Designing a minibinder for a Colwellia thioesterase

The starting design, an 87-residue minibinder, lays its third strand alongside a strand of the target, the Tol-pal system-associated acyl-CoA thioesterase from Colwellia. Its second helix covers the neighboring surface. All structures and binding effects here are computed, not measured.

Target: MPNIKYDYPVRIYYEDTDAGGIVYHTNYLKFCERARTEWLRELNANQSFFLEQNIGLVVRRVEMDNTASAKLDDLLIVTSWISEFKRASLVFTQQISDENNKLICSVVVRIACVNLQLSKPCAIPEKILGALKRVS

Starting binder: SKKKKAKKKAKKLSKIFKEEYEEDEDLDEDEKEYVKEFFDDMEEQLNGATDKTKVYVFYNESEKGHLIIIIEEGNKTIIYTLEKKFR

In silico complex, binder last:
């Protein structure tokens, strides 16, 4: 069964690069975070909504595999999908490619749903559970 | 060596945080499974570390207690982020 995928474009600016014009690897994680945030926003599950209900979606594990470099003025595409969905956590798999479909970076991110008042895992709220299931 | 010291510290802190999470009697079966899988995975990665593996440990002893463990080898990086339960 094919995963539903979300594409997020990122243009590389000078601020993203080292002195040689090569993207800092930690910036790939920022691009991935933006992609997840915008996808969740489209699903009516942005972080502001969760914070008002004392619930956090907190990154607990990131696995990053850097296979090629990106450089100044590249247009990158972050492709995201939910590769695992459980009651208290979900896993995003994200791939960053250039315009020629060259793979730059692969990222797997495990996010736990956390009750912020009690500082412990909790179930994903019912309000967004249906939307997450439809894209999983 | 510095690599062995960081690996040992990471394993010690992992066990401390695992015990804190497992003491929570209010966790349901799915939440318990999450905790088990998370710590089993981290222990596996730490146990698999070799001379070519770089391990970094960042532990903030603030009221909330943040722990970050970074494991690097070749082109691959794994980052774990944990918070100690508030008591």
């Amino acid at each position: 069964m094919p995963n539903i995928k979300y594409d997020y474009p990122v243009r590389i600016y000078y601020e993203d690069t080292d002195a040689g014009g090569i993207v800092y690897h930690t910036n790939y994680l920022k691009f991935c975070e933006r992609a997840r945030t915008e996808w969740l926003r489209e699903l009516n599950a942005n972080q502001s909504f969760f914070l008002e209900q004392n619930i956090g979606l907190v990154v607990r594990r990131v696995e990053m595999d850097n296979t090629a470099s990106a450089k100044l003025d590249d247009l990158l595409i972050v492709t995201s999908w939910i590769s695992e969905f459980k009651r208290a956590s979900l896993v995003f798999t994200q791939q960053i490619s250039d315009e020629n479909n060259k793979l730059i970076c692969s990222v797997v991110v495990r996010i736990a749903c956390v009750n912020l008042q009690l500082s412990k895992p909790c179930a994903i709220p019912e309000k967004i559970l249906g939307a997450l299931k439809r894209v999983s | 060596s510095k690599k062995k010291k960081a690996k040992k510290k990471a394993k010690k802190l992992s066990k401390i945080f695992k015990e804190e999470y497992e003491e929570d009697e209010d966790l349901d079966e799915d939440e318990k499974e999450y905790v088990k899988e998370f710590f089993d995975d981290m222990e596996e990665q730490l146990n698999g570390a070799t001379d070519k593996t770089k391990v970094y440990v960042f532990y903030n002893e603030s009221e909330k207690g943040h722990l970050i463990i970074i494991i690097e080898e070749g082109n691959k990086t794994i980052i774990y982020t944990l918070e100690k339960k508030f008591r």

Binder T77, I79 and T81 form backbone hydrogen bonds with target M64, V62 and R60. On the helix, Y34 and F38 supply aromatic packing, while D30, E33, E37 and D41 pair with target R87, K86 and R61. Each round changes binder residues in the running best, initially this design.

What does E31→G + I79→W + Y80→W do? It is predicted to be harmless but no real help, and is not kept. On the strand, W79 adds contact with target L29, V62 and M64, while W80 lies against target R61 as tyrosine did. On the helix, G31 almost loses touch with target P121. Gains and losses may cancel.

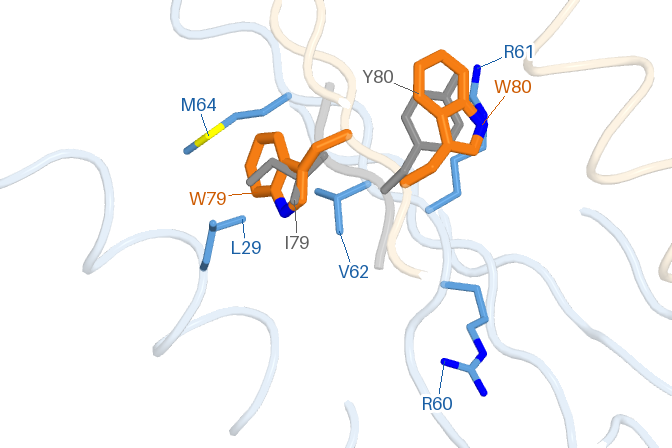
I79→W + Y80→W near target R61, V62 and M64, with old side chains gray, new ones orange and target residues blue. Only one of the repeated predictions is pictured each time, with dashes for its possible hydrogen bonds; a bond that most other predictions lack is treated as absent in the text.

How does K85→P fare? It comes out ahead in the prediction and becomes the running best. Like the lysine, this loop proline only grazes the target, but neighboring binder F86 gains a backbone hydrogen bond with target L118. Proline restricts the backbone and may hold the loop in a shape suited to that bond.

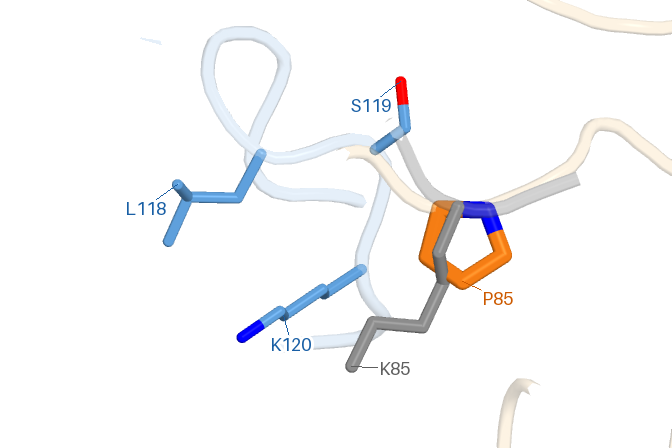
K85→P beside target L118, S119 and K120.

What follows from D30→S + F38→R + D41→G? The variant ranks far worse, with no reliable placement on the target. Binder D30 touched target R87, F38 lay against target R60, and D41 paired with target R61. Removing two acids and adding an arginine probably suits this positive surface poorly, though no single change can be blamed.

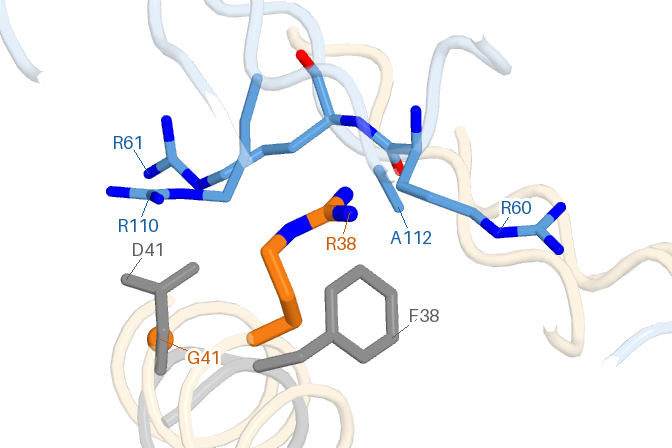
F38→R + D41→G, overlaid on the earlier design's pose, near target R60 and R61.

And L82→T + F86→Q? This pair outperforms in silico and is carried forward. Strand position 82 still only skims target R60, and Q86 keeps the loop's backbone bond and packing with target L118. Elsewhere, binder Y21 and K64 gain hydrogen bonds to the backbone of target S119 and L116. These may explain the gain, but the two changes' shares are unknown.

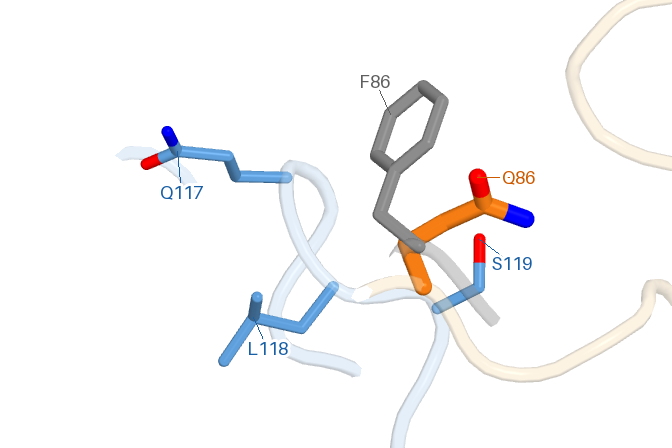
F86→Q beside target Q117, L118 and S119.

What is the effect of E31→T + I79→M + K84→P? It is expected to reduce affinity. T31 keeps contact with target P121 but not C122, M79 adds packing against target V62, and loop position 84 remains peripheral. The hydrogen bonds from binder Y21 and K64 disappear, which may outweigh the extra packing.

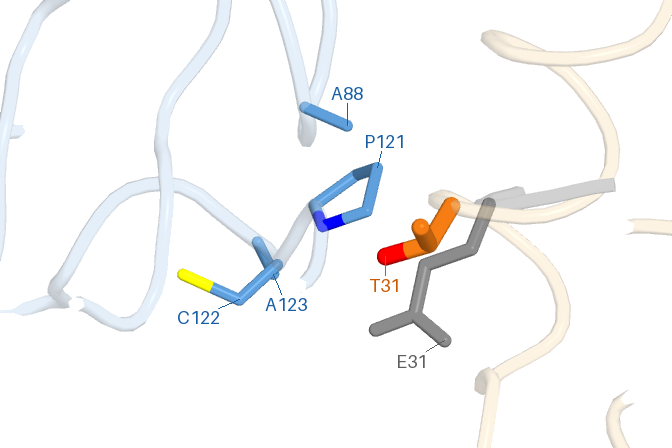
E31→T near target P121 and C122.

Where does Q45→L + K84→E land? It ranks worse. Helix position 45 hardly reaches target R61 with either side chain, and E84 loses the lysine's faint contact with target L118 and S119. The cost may be indirect, since binder Y21 loses its bond and binder D24 and L27 stop nestling against target K120.

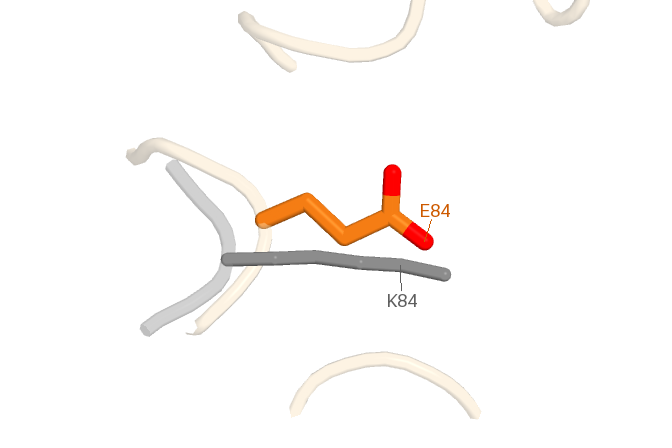
K84→E, with no target residue close enough to draw.

What about D41→F + K64→M? The pair is predicted to be very harmful. F41 rests against target R61 and E63 but cannot form the aspartate's salt bridge. M64 likewise cannot donate the lysine's hydrogen bond to target L116. Nonpolar contact seems a poor substitute for these polar links.

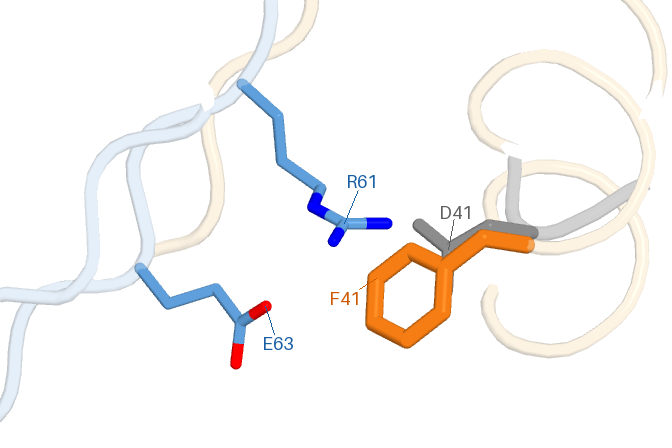
D41→F beside target R61 and E63.

How does Y34→F + K64→S + P85→Y compare? It underperforms in silico. F34 trades contact with target P121 for R60 and R110, the short S64 no longer reaches target L116, and Y85 touches target K120 as proline did. Binder Q86 loses the backbone bond that arrived with the proline, consistent with P85 shaping the loop.

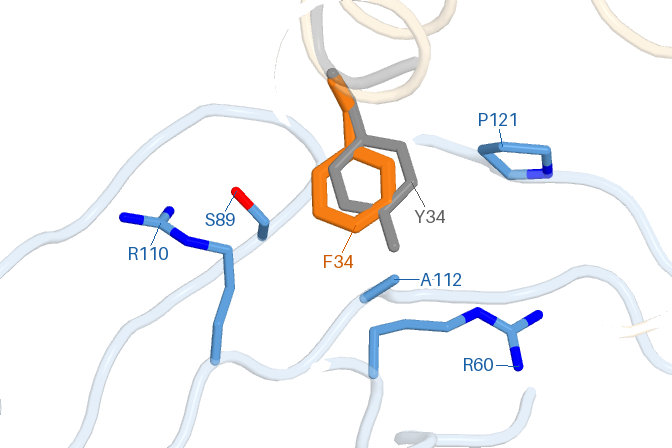
Y34→F among target R60, S89, R110, A112 and P121.

What happens with Y80→F + T82→D? The design comes out far behind in the prediction. F80 still lies against target R61, but the binder shifts, and position 82 now brushes target V58 instead of R60. Contacts with target S119 and K120 are lost. Aspartate is poor at forming strands and may be the cause, though it is not tested alone.

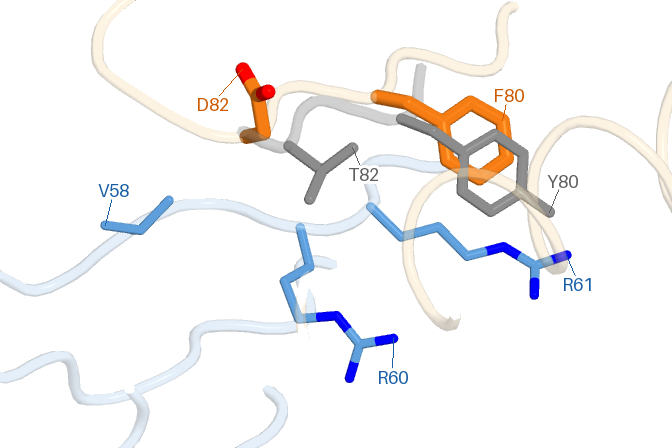
Y80→F + T82→D near target V58, R60 and R61.

What comes of D24→N + I78→R? It is expected to reduce affinity sharply. The neutral N24 gives up the loop's salt bridge and packing with target K120. On the strand, R78 gains a salt bridge with target E63 but loses the isoleucine's contact with target R61. The new charge pair apparently cannot cover the losses.

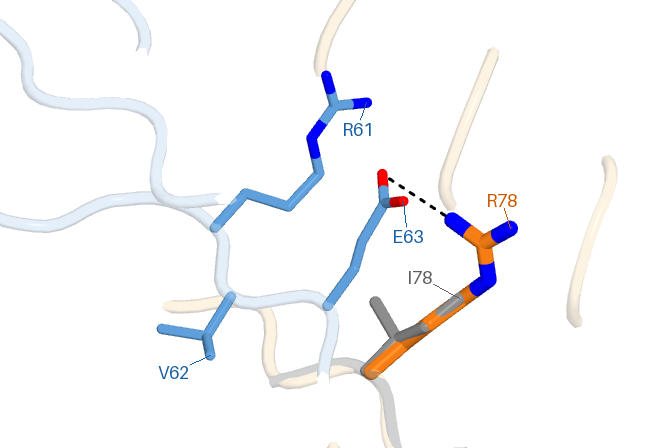
I78→R beside target R61, V62 and E63.

And D24→R + F38→L + D41→L? This ranks far worse. R24 hydrogen-bonds to the backbone of target L118 and S119 instead of pairing with K120. L38 still meets target R60, but L41 cannot keep the salt bridge to target R61. Again, removing acids that face positive residues is a likely cost.

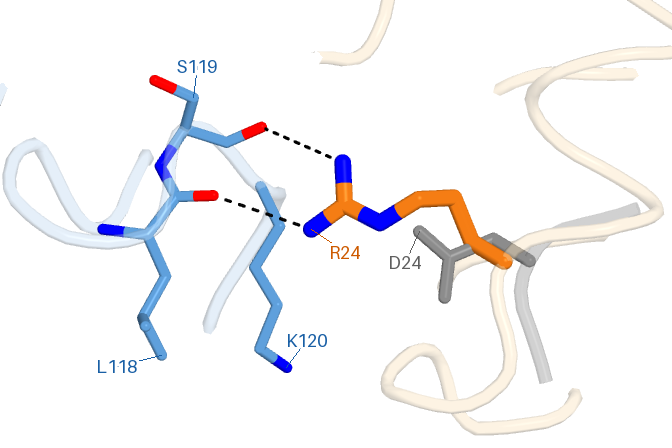
D24→R near target L118, S119 and K120.

What does F38→Y + K76→R bring? It ranks about level and is not adopted. Y38 keeps its packing against target R60 and adds a hydrogen bond to that residue's backbone. R76 preserves the strand's salt bridge with target E63 but sits near the like charge of target R61, possibly offsetting the new bond.

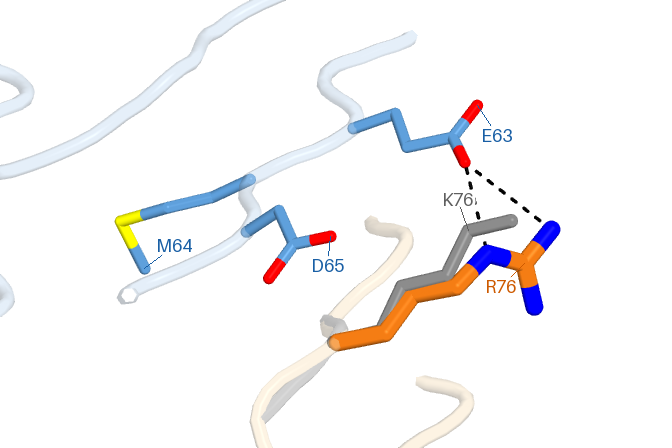
K76→R near target E63, M64 and D65.

How does N75→Q + T81→Y + K84→T turn out? It is predicted to be harmful. Q75 adds a hydrogen bond to target N66 and Y81 adds contact with target V59, while T84 loses touch with the target. Binder Y21 and K64 both lose their bonds, so gains along the strand may come at the expense of the target's L116–S119 stretch.

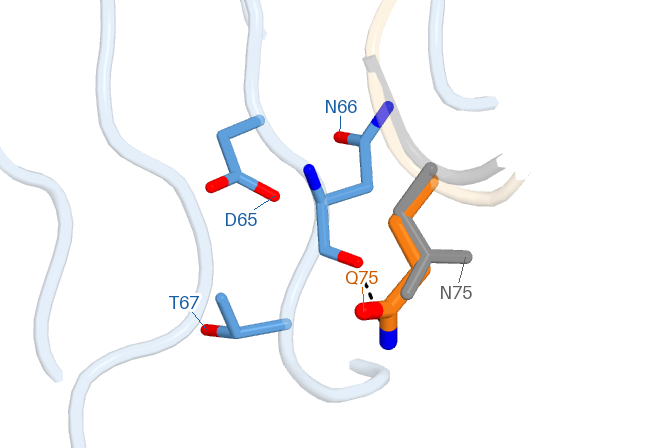
N75→Q beside target D65, N66 and T67.

What about N60→D + T81→E? Predicted affinity is essentially unchanged, and the running best stays. Binder position 60, on the first strand, makes no lasting target contact either way. E81 keeps the backbone bond with target R60 but loses packing and forms no salt bridge. A nearby opposite charge does not guarantee a pair.

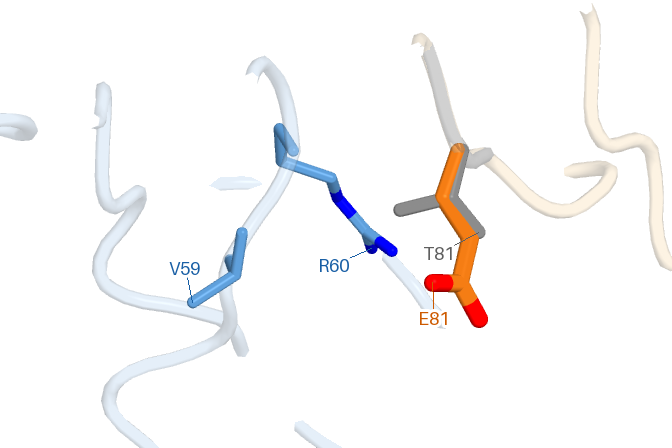
T81→E beside target V59 and R60.

Where does N75→H + I79→V + K84→Q place? It comes out behind in the prediction. H75 and V79 retain their backbone bonds with target N66 and V62, although H75 loses side-chain packing, and Q84 only grazes target S119. The loss of binder K64's hydrogen bond and binder E33's salt bridge with target K86 may contribute.

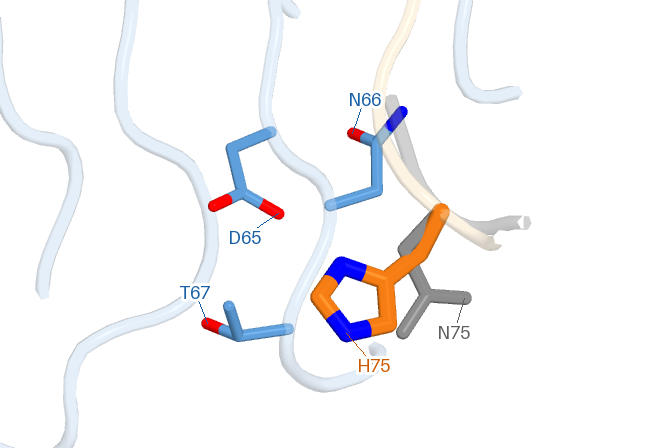
N75→H beside target D65, N66 and T67.

What results from E37→K + K64→H + E83→K? The variant underperforms badly in silico. On the helix, K37 turns a salt bridge with target K86 into a meeting of like charges. H64 loses the bond to target L116, and K83, on the strand, loses the glutamate's bond to target S119. Each change removes a polar link, so any could matter.

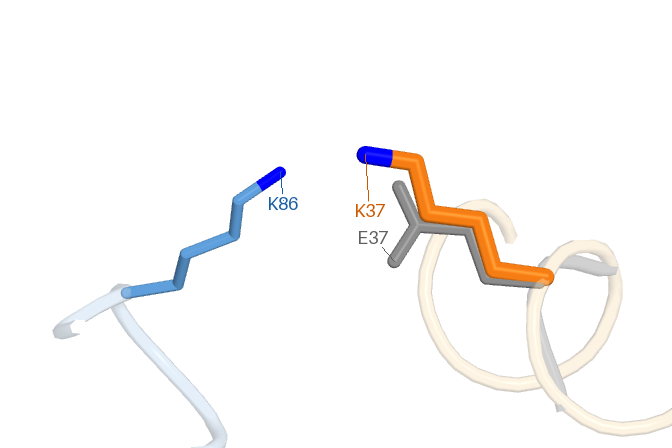
E37→K beside target K86.

How does E31→G + Y34→F + Y80→F do? It is expected to enhance affinity and becomes the running best. G31 largely withdraws from target P121, and binder V35 gains contact there. F34 adds target R60 and R110 while keeping S89, A112 and P121, and F80 stays against target R61. The smaller side chains may let the helix settle more snugly. Each change appeared earlier in a set that did not improve, so the combination seems to matter.

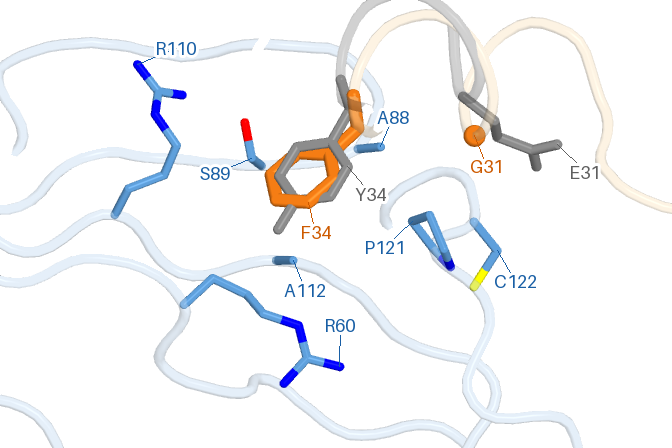
Y34→F + E31→G near target R60, R110, A112 and P121.

This design is the best overall. It carries E31→G + Y34→F + Y80→F + L82→T + K85→P + F86→Q and ranks far better than the start, with a confidently predicted interface.

Final binder: SKKKKAKKKAKKLSKIFKEEYEEDEDLDEDGKEFVKEFFDDMEEQLNGATDKTKVYVFYNESEKGHLIIIIEEGNKTIIFTTEKPQR

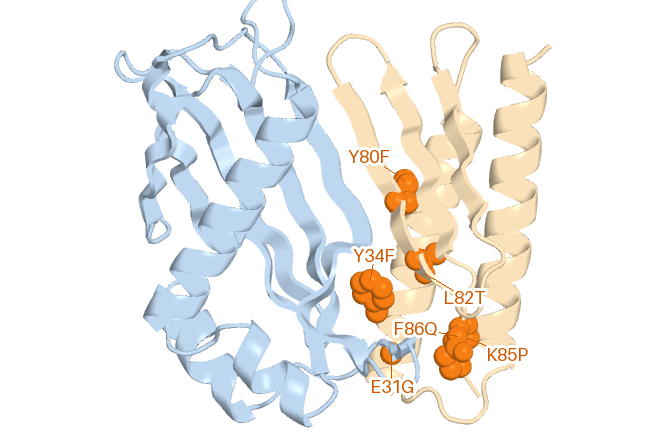
The final complex, with the target pale blue, the binder pale orange and side chains that differ from the start as orange spheres.

The predictions favor a binder that pairs its backbone with target R60–N66 through positions 75, 77, 79 and 81, where several side chains preserve the bonds. They favor aromatic rings at binder 34, 38 and 80, against the target's R60, R61 and the patch around A112 and P121. Acids belong at binder 24, 30, 37 and 41, facing target K120, R87, K86 and R61, and a positive side chain at 76 faces target E63.

The target's L116–K120 stretch appears to want hydrogen bonds from binder Y21, K64, E83 and the backbone of 86, supported by proline at 85. The predictions argue against neutralizing or reversing the interface acids, replacing binder K64 or K84, or placing aspartate at 82, although each of these warnings rests on changes made in combination.